# Antibody mutations against an integrase DNA-binding domain

The target is an integrase DNA-binding domain-containing protein from Bacillota.

Target sequence: MISKRRDDKCRVLQQGEWQEPSGRYRYKYTDSLGKRKILYSWRLKEADKMPEGKRADLSLREKERKVQSLQMQGITGSNI

Starting antibody Fv, numbered sequentially along each chain: VH: QVQLVQSGAEVKKPGASVKVSCKASGYSITDGWMSWVRQAPGQGLEWMGVIYHGNVTDYAQKLQGRVTMTTDTSTSTAYMELRSLRSDDTAVYYCARRDYSQSEVWGQGTTVTVSS VL: DIQMTQSPSSLSASVGDRVTITCRASEDIEEVLSWYQQKPGKAPKLLIYAASILQTGVPSRFSGSGSGTDFTLTISSLQPEDFATYYCQQLYSDRTFGQGTKLEIK

Computed backbone of the complex, before any changes:
């Protein structure tokens, strides 16, 4: 039986996503060079509010979309 | 089983402060959150705020500036301090802890009476 | 602030009745809603989270549905021990509660 991880609001977290005990979200992925990377944000989704006293930043899922877009763009044609 | 045991009833005068404690016993260490909720006599539930590990907090807007929530991990105790008390702060104050498995435990409540 | 409006404010029903309590959010809160039961002199008890997921140990006669702004708690066959006040709570932002629905058994 597979149970889904959820955040403090009971929203389903996607593979690679976690919420830390501080309430901060993280996302682990492997970049185009095979290196393990971690993204962080205090917000999961674009509509979420920033916690008190935290500097404005993109939501975790906005950062994920940017990384996914760059990885797709990393496929280049051969030198012609 | 995780249990939350709160400090005893308090009677305060307007303008004073109150600090309610909420001690966790059992095995709940860092994988949950502590919320504070109050209930005035004959009234509904009012969310006051939440505290995460590392004293990261989010307070109800109406209480911003009057409330401070803290945790002491060495004693497994959360605290809620409400300042500049008014008669309409008379309520039962609850702490509640939820974890990532959505298990939820409530304290027994602490009655705070604010009267002149 | 997201306001949560419950209906009705109170109701009376007989053992065996199907009871429906509604909660409306002033904004779209997705499915980020919990239902609580509170008996006099006791702390609230979580019944349902994520709008429709039954908490462990809660009888199967309780169910929840809805998403967006309109949510429903249903008790399919009312029992004497279901006398209580019921609250919804949104967790989407400032975690506000509805005003409560007092359920009395005839």
């Amino acid at each position: 039986m597979i149970s889904k991880r959820r955040d403090d609001k009971c929203r389903v977290l996607q593979q690679g996503e976690w919420q830390e005990p501080s309430g901060r979200y993280r996302y682990k992925y492997t970049d185009s060079l095979g290196k393990r990377k971690i993204l962080y944000s205090w917000r999961l989704k674009e509509a979420d509010k920033m916690p008190e006293g935290k500097r404005a930043d993109l939501s975790l899922r906005e950062k994920e979309r940017k990384v996914q877009s760059l990885q797709m763009q990393g496929i280049t044609g051969s030198n012609i | 089983q995780v249990q939350l045991v709160q400090s005893g009833a308090e009677v305060k005068k307007p303008g004073a402060s109150v600090k309610v404690s909420c001690k966790a016993s059992g095995y709940s260490i860092t994988d949950g959150w502590m919320s504070w909720v109050r209930q005035a006599p004959g009234q509904g539930l009012e969310w006051m705020g939440v505290i995460y590990h590392g004293n990261v907090t989010d307070y109800a807007q109406k209480l911003q500036g009057r409330v401070t929530m803290t945790t002491d991990t060495s004693t497994s105790t959360a605290y809620m301090e409400l300042r500049s008390l008014r008669s309409d702060d008379t309520a039962v104050y609850y702490c509640a802890r939820r974890d990532y498995s959505q298990s939820e435990v409530w304290g027994q409540g602490t009655t705070v009476t604010v009267s002149s | 602030d997201i306001q949560m409006t419950q209906s009705p404010s109170s109701l009376s029903a007989s053992v065996g009745d199907r009871v429906t309590i509604t909660c409306r959010a002033s904004e779209d809160i997705e499915e980020v809603l919990s239902w609580y039961q509170q008996k006099p002199g006791k702390a609230p008890k979580l019944l349902i989270y994520a709008a429709s997921i039954l908490q462990t140990g809660v009888p199967s006669r309780f169910s929840g549905s809805g998403s967006g702004t309109d949510f429903t708690l249903t008790i399919s066959s009312l029992q004497p021990e279901d006398f209580a006040t019921y609250y919804c709570q949104q967790l989407y932002s400032d975690r506000t509660f509805g005003q409560g629905t007092k359920l009395e058994i005839k």

All structures and binding effects here are computed, and none is measured.

## Trial 1: heavy-chain Y52F and Y100W

Problem: How do these aromatic swaps in CDR-H2 and CDR-H3 compare with the start?

Solution: The pair ranks higher and becomes the template, the best design so far. Phe52 loses tyrosine's hydrogen bond to target Asp8 but still packs against Asp8, Ser22 and Gly23. Trp100 trades a hydrogen bond to target Glu20's backbone for one to Gln19 and spreads onto Asp7 and Pro21. Broader packing may explain the gain, though neither mutation is isolated.

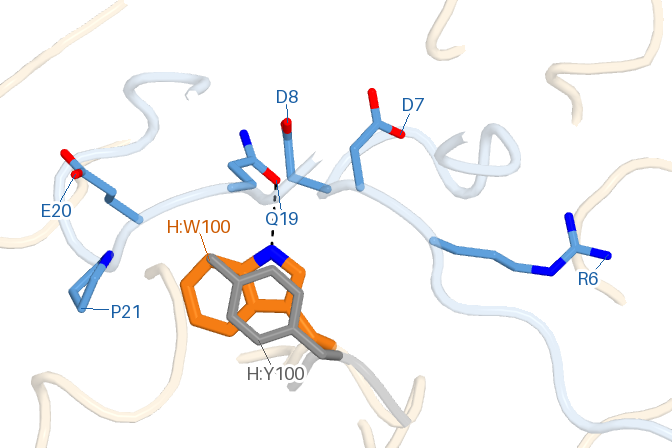
Heavy-chain Y100W near target Asp7, Gln19 and Pro21, with the old side chain gray, the new orange and target residues blue. The close-ups each come from a single predicted structure, whose polar contacts are dashed; some don't hold up in repeat predictions, and the text doesn't count them.

## Trial 2: heavy-chain F52N and R98K

Problem: What follows from asparagine in CDR-H2 and lysine in CDR-H3?

Solution: Computed binding drops sharply, and no reliable pose emerges. Arg98 only grazes target Cys10 in the template, so losing the Phe52 ring is the likelier cause.

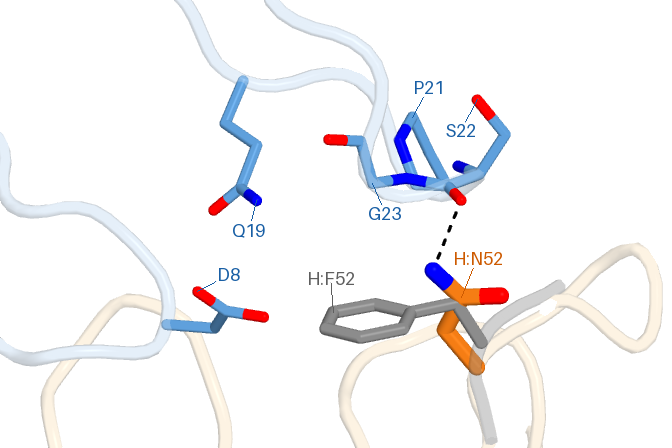
Heavy-chain F52N near target Asp8, Ser22 and Gly23.

## Trial 3: heavy-chain F52P and light-chain V32T

Problem: How does proline in CDR-H2 fare with threonine in CDR-L1?

Solution: The pair underperforms in silico. Pro52 merely brushes target Ser22, and heavy-chain Trp100 loses Asp7 and Gln19. Thr32 keeps valine's contact with target Lys9 but not Arg11. Proline may distort its loop as well as removing surface.

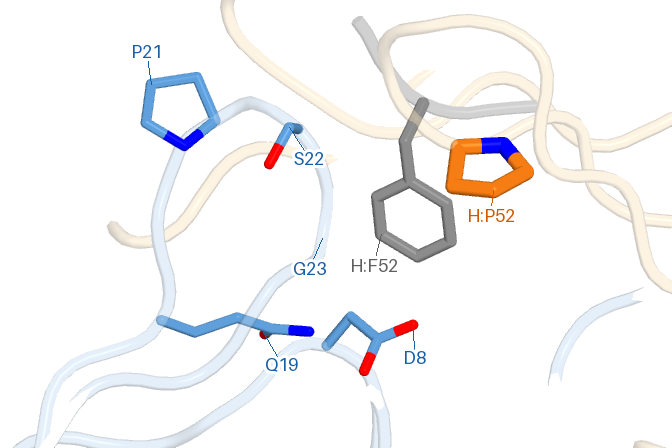
Heavy-chain F52P near target Asp8, Ser22 and Gly23.

## Trial 4: heavy-chain Y59T and light-chain A50D

Problem: What happens with threonine in CDR-H2 and aspartate in CDR-L2?

Solution: The variant ranks far lower, with no dependable pose. In the template, Tyr59 just reaches target Lys49, and Ala50 skims Arg6 and Cys10. Such faint contacts do not explain the drop.

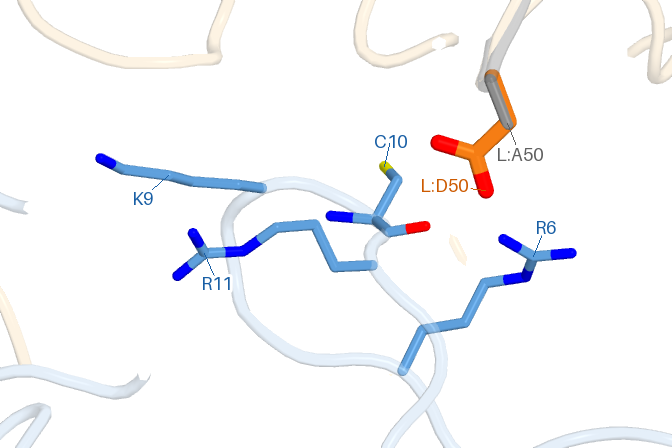
Light-chain A50D, overlaid on the template's pose, near target Arg6 and Cys10.

## Trial 5: heavy-chain F52D

Problem: What does an acid do at this CDR-H2 position?

Solution: It is predicted to be very harmful, and the model cannot place the antibody reliably. Aspartate removes the ring and would bring negative charge close to target Asp8, probably a double penalty.

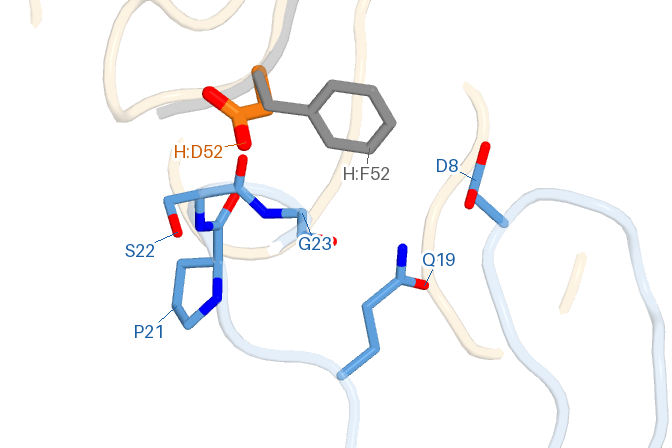
Heavy-chain F52D, overlaid on the template's pose, near target Asp8, Ser22 and Gly23.

## Trial 6: heavy-chain R98D and light-chain Y49N

Problem: How do a CDR-H3 charge reversal and a smaller framework residue fare?

Solution: The design is much less likely to bind, by the model, and its pose is uncertain. The template's Tyr49 rests on target Cys10, which Arg98 grazes. Either lost aromatic packing or the reversed charge could be responsible.

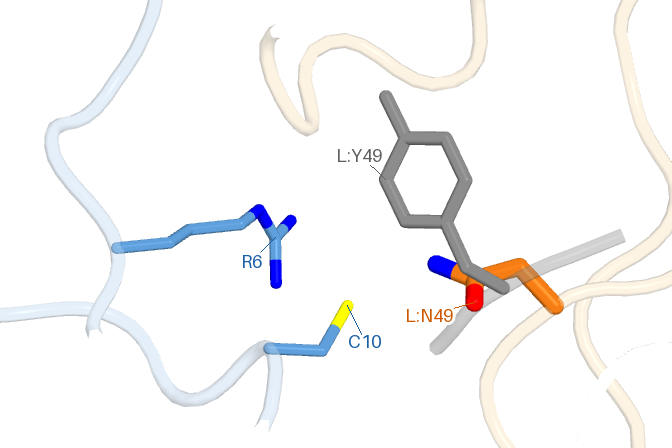
Light-chain Y49N near target Arg6 and Cys10.

## Trial 7: light-chain I53T and R95Y

Problem: What comes of threonine in CDR-L2 and tyrosine in CDR-L3?

Solution: Computed binding falls steeply, leaving no trustworthy pose. The template's Arg95 forms a salt bridge with target Asp8 that neutral tyrosine cannot reproduce. This seems more consequential than Ile53's glancing contact with Arg6.

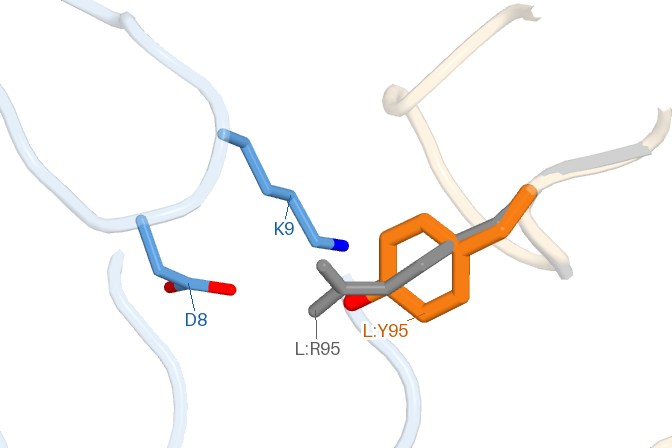
Light-chain R95Y, overlaid on the template's pose, near target Asp8 and Lys9.

## Trial 8: light-chain V32T

Problem: How does this CDR-L1 mutation perform alone?

Solution: It outperforms the template in silico and is carried forward. Thr32 packs against target Arg11 but loses valine's contact with Lys9. No new contact explains the gain, though a hydroxyl may suit these charged surroundings. The result points to proline as the liability in trial 3.

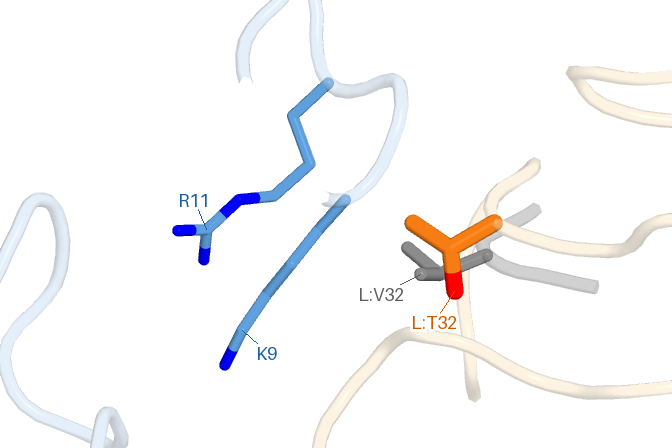
Light-chain V32T near target Lys9 and Arg11.

## Trial 9: light-chain A50V and S93M

Problem: What do bulkier residues do in CDR-L2 and CDR-L3?

Solution: Together they rank far lower. Val50 packs more closely against target Arg6 and Cys10, while light-chain Tyr49 loses Cys10. Met93 skims target Ala47, whereas serine skimmed Lys9. Heavy-chain Thr57 and Tyr59 gain hydrogen bonds to target Glu52 and Lys49, respectively, so the contacts leave the size of the drop unexplained.

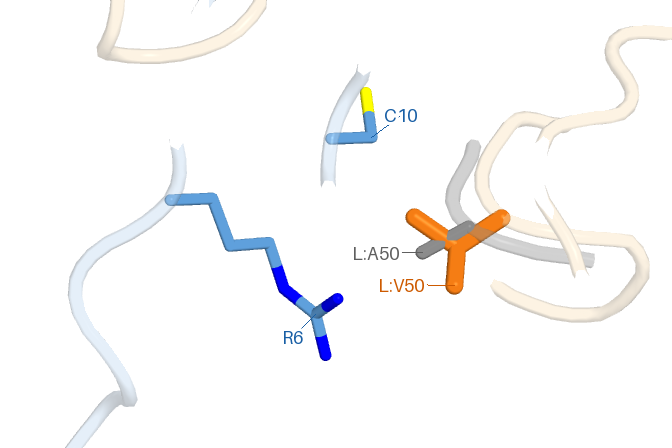
Light-chain A50V near target Arg6 and Cys10.

## Trial 10: heavy-chain F52D and Y59F

Problem: How do these CDR-H2 mutations behave together?

Solution: They underperform badly in silico, yielding no credible pose. The template's Tyr59 only brushes target Lys49 and Glu52. Asp52 alone gave a similar result on the earlier template, so little can be inferred about Phe59.

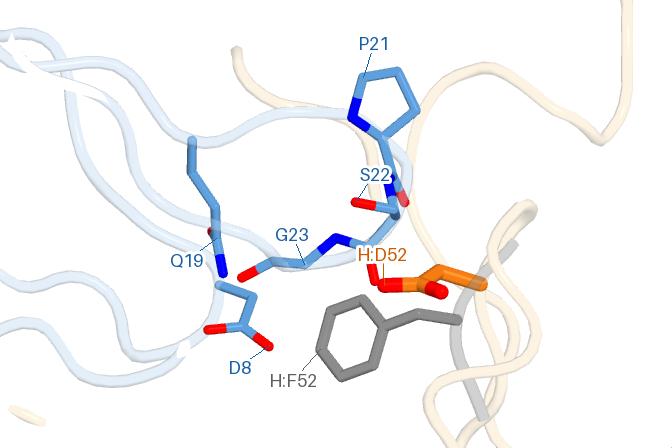
Heavy-chain F52D near target Asp8, Ser22 and Gly23.

## Trial 11: heavy-chain F52Y and W100Y

Problem: What happens when both original tyrosines return?

Solution: Computed binding goes down markedly. Tyr52 regains its hydrogen bond to target Asp8. Tyr100 bonds to Glu20's backbone instead of Gln19 and loses packing on Asp7, Glu20 and Pro21. Heavy-chain Val56 and Gln64 also lose target Pro51 and Glu52, respectively. The restored hydrogen bonds apparently cannot compensate.

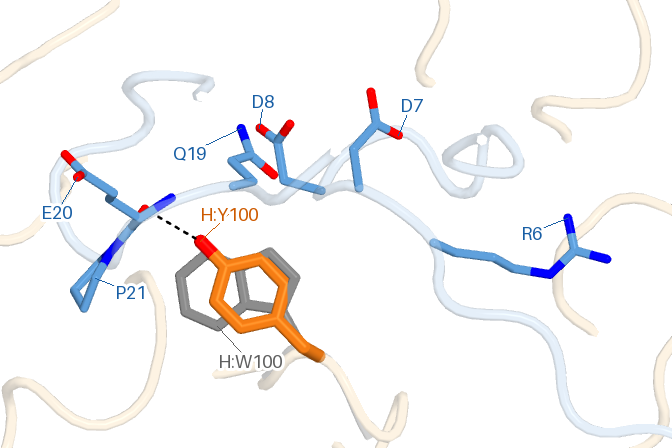
Heavy-chain W100Y near target Asp7, Gln19, Glu20 and Pro21.

## Trial 12: heavy-chain T30G and F52S

Problem: How do smaller residues fare in CDR-H1 and CDR-H2?

Solution: The variant ranks much lower. Gly30, like threonine, scarcely reaches target Pro21. Ser52 hydrogen-bonds to target Ser22's backbone but gives up Asp8 and Gly23, probably the main cost. Heavy-chain Trp100 also loses packing on Gln19, and light-chain Arg95 nears the like-charged target Lys9.

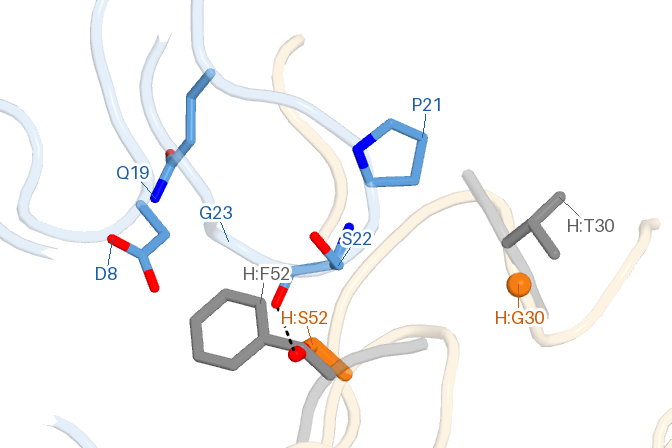
Heavy-chain F52S and T30G with target Asp8, Pro21, Ser22 and Gly23.

## Trial 13: heavy-chain D58L and light-chain Y92E

Problem: What follows from removing an acid in CDR-H2 and adding one in CDR-L3?

Solution: The pair is predicted to be helpful and enters the template. Leu58 packs against target Lys49 and Pro51, while light-chain Asp94 takes over Asp58's salt bridge to Lys49. Glu92 keeps the backbone hydrogen bond to target Lys9 and adds salt bridges to Arg11 and Lys45, despite nearby Asp48. Heavy-chain Thr57 and Tyr59 also engage target Glu52. Both nonpolar packing and charge pairing plausibly contribute.

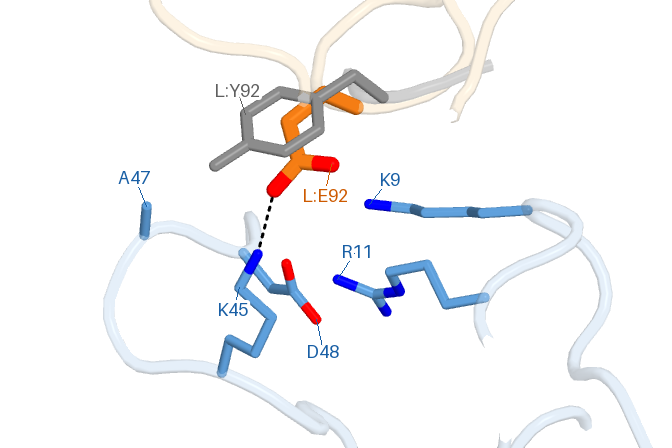
Light-chain Y92E near target Lys9, Arg11, Lys45 and Asp48.

## Trial 14: heavy-chain R98G and W100Y

Problem: How do glycine and tyrosine fare in CDR-H3?

Solution: Binding is less likely, by the model. Gly98 loses arginine's faint contact with target Cys10. Tyr100 retains Asp7 and Gln19 and bonds to Glu20's backbone, but leaves Pro21. The smaller ring or a floppier loop could account for the decline.

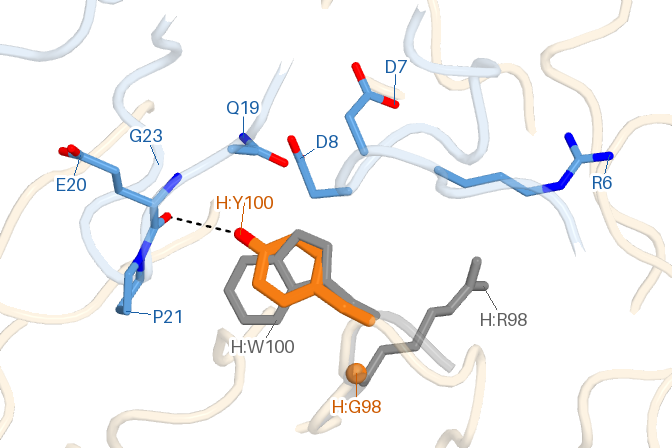
Heavy-chain W100Y and R98G with target Asp7, Gln19, Glu20 and Pro21.

## Trial 15: heavy-chain V56H and light-chain R95H

Problem: What do histidines do in CDR-H2 and CDR-L3?

Solution: They are predicted to be very harmful together. His56 keeps target Trp42, loses Pro51, reaches Ser22 and hydrogen-bonds to Lys54. Shorter and mostly neutral, His95 loses arginine's salt bridge to target Asp8 and only grazes Lys9. That loss echoes trial 7, although neither trial isolates it.

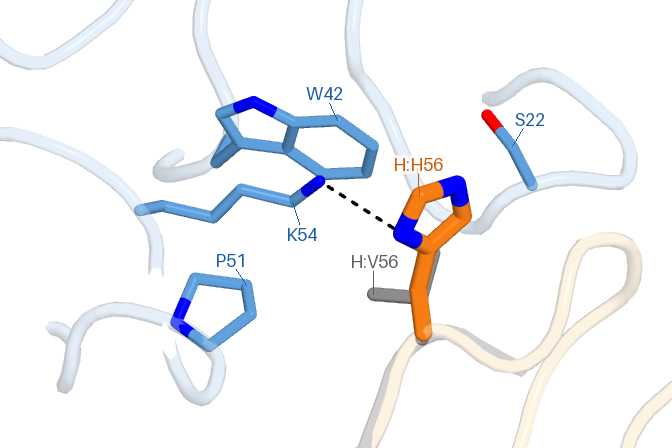
Heavy-chain V56H near target Ser22, Trp42, Pro51 and Lys54.

## Trial 16: heavy-chain T30V

Problem: What does replacing a hydroxyl with a methyl do in CDR-H1?

Solution: The mutation is predicted to be harmless, ranking about level, and the template stays. Both residues scarcely contact target Pro21, so their chemistry probably matters little here.

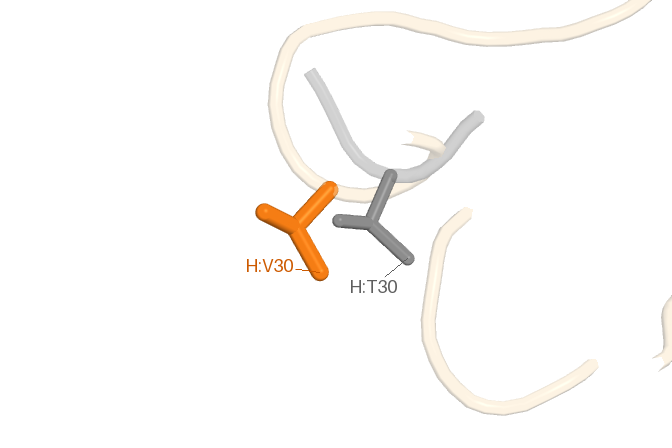
Heavy-chain T30V, with no target residue close enough to draw.

## Trial 17: heavy-chain F52N

Problem: How does this CDR-H2 mutation perform alone?

Solution: It ranks far lower. Asn52 hydrogen-bonds to target Ser22's backbone but loses packing on Asp8 and Gly23, and heavy-chain His53 loses its backbone hydrogen bond to Pro21. A small polar group appears unable to replace the ring.

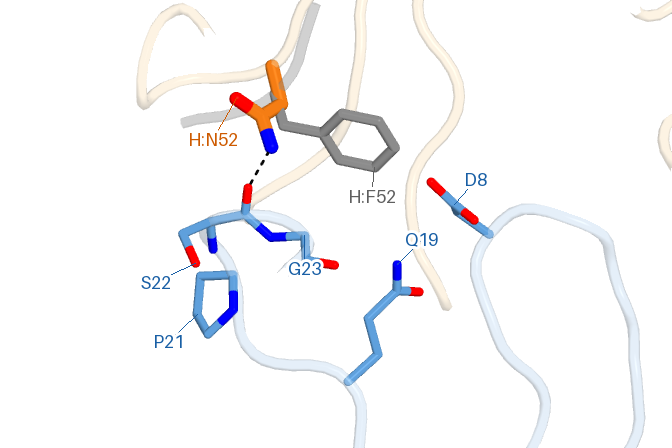
Heavy-chain F52N near target Asp8, Pro21, Ser22 and Gly23.

## What this target wants from a binder

The best design comes from trial 13 and ranks far above the start, with a confidently predicted interface. It carries heavy-chain Y52F, D58L and Y100W with light-chain V32T and Y92E.

Final sequence: VH: QVQLVQSGAEVKKPGASVKVSCKASGYSITDGWMSWVRQAPGQGLEWMGVIFHGNVTLYAQKLQGRVTMTTDTSTSTAYMELRSLRSDDTAVYYCARRDWSQSEVWGQGTTVTVSS VL: DIQMTQSPSSLSASVGDRVTITCRASEDIEETLSWYQQKPGKAPKLLIYAASILQTGVPSRFSGSGSGTDFTLTISSLQPEDFATYYCQQLESDRTFGQGTKLEIK

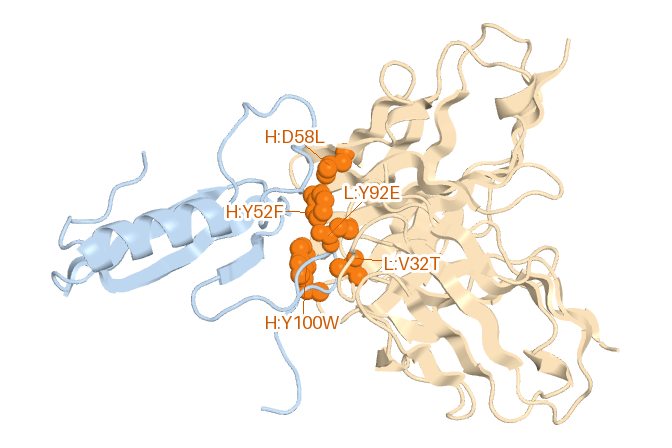
The final complex, with the target pale blue, the binder pale orange and mutated side chains as orange spheres.

On the heavy chain, the predictions favor broad packing: Phe52 against target Asp8, Ser22 and Gly23, and Trp100 across Asp7, Gln19 and Pro21. Nonpolar Val56 and Leu58 cover target Trp42, Lys49 and Pro51. Heavy-chain Trp33 on target Asp8 and His53 on Pro21 also contribute contacts but remain untested.

On the light chain, they favor complementary charge: Arg95 for target Asp8, Glu92 for Arg11 and Lys45, and Asp94 for Lys49, with small, polar Thr32 beside Arg11. Of the retained mutations, only V32T shows a predicted benefit on its own.

The predictions argue most clearly against small polar residues, acids or proline at heavy-chain 52. Replacing heavy-chain Arg98 or light-chain Tyr49, Ala50 or Arg95 also looks risky, though each is changed only in combination. An added hydrogen bond does not reliably make up for lost packing.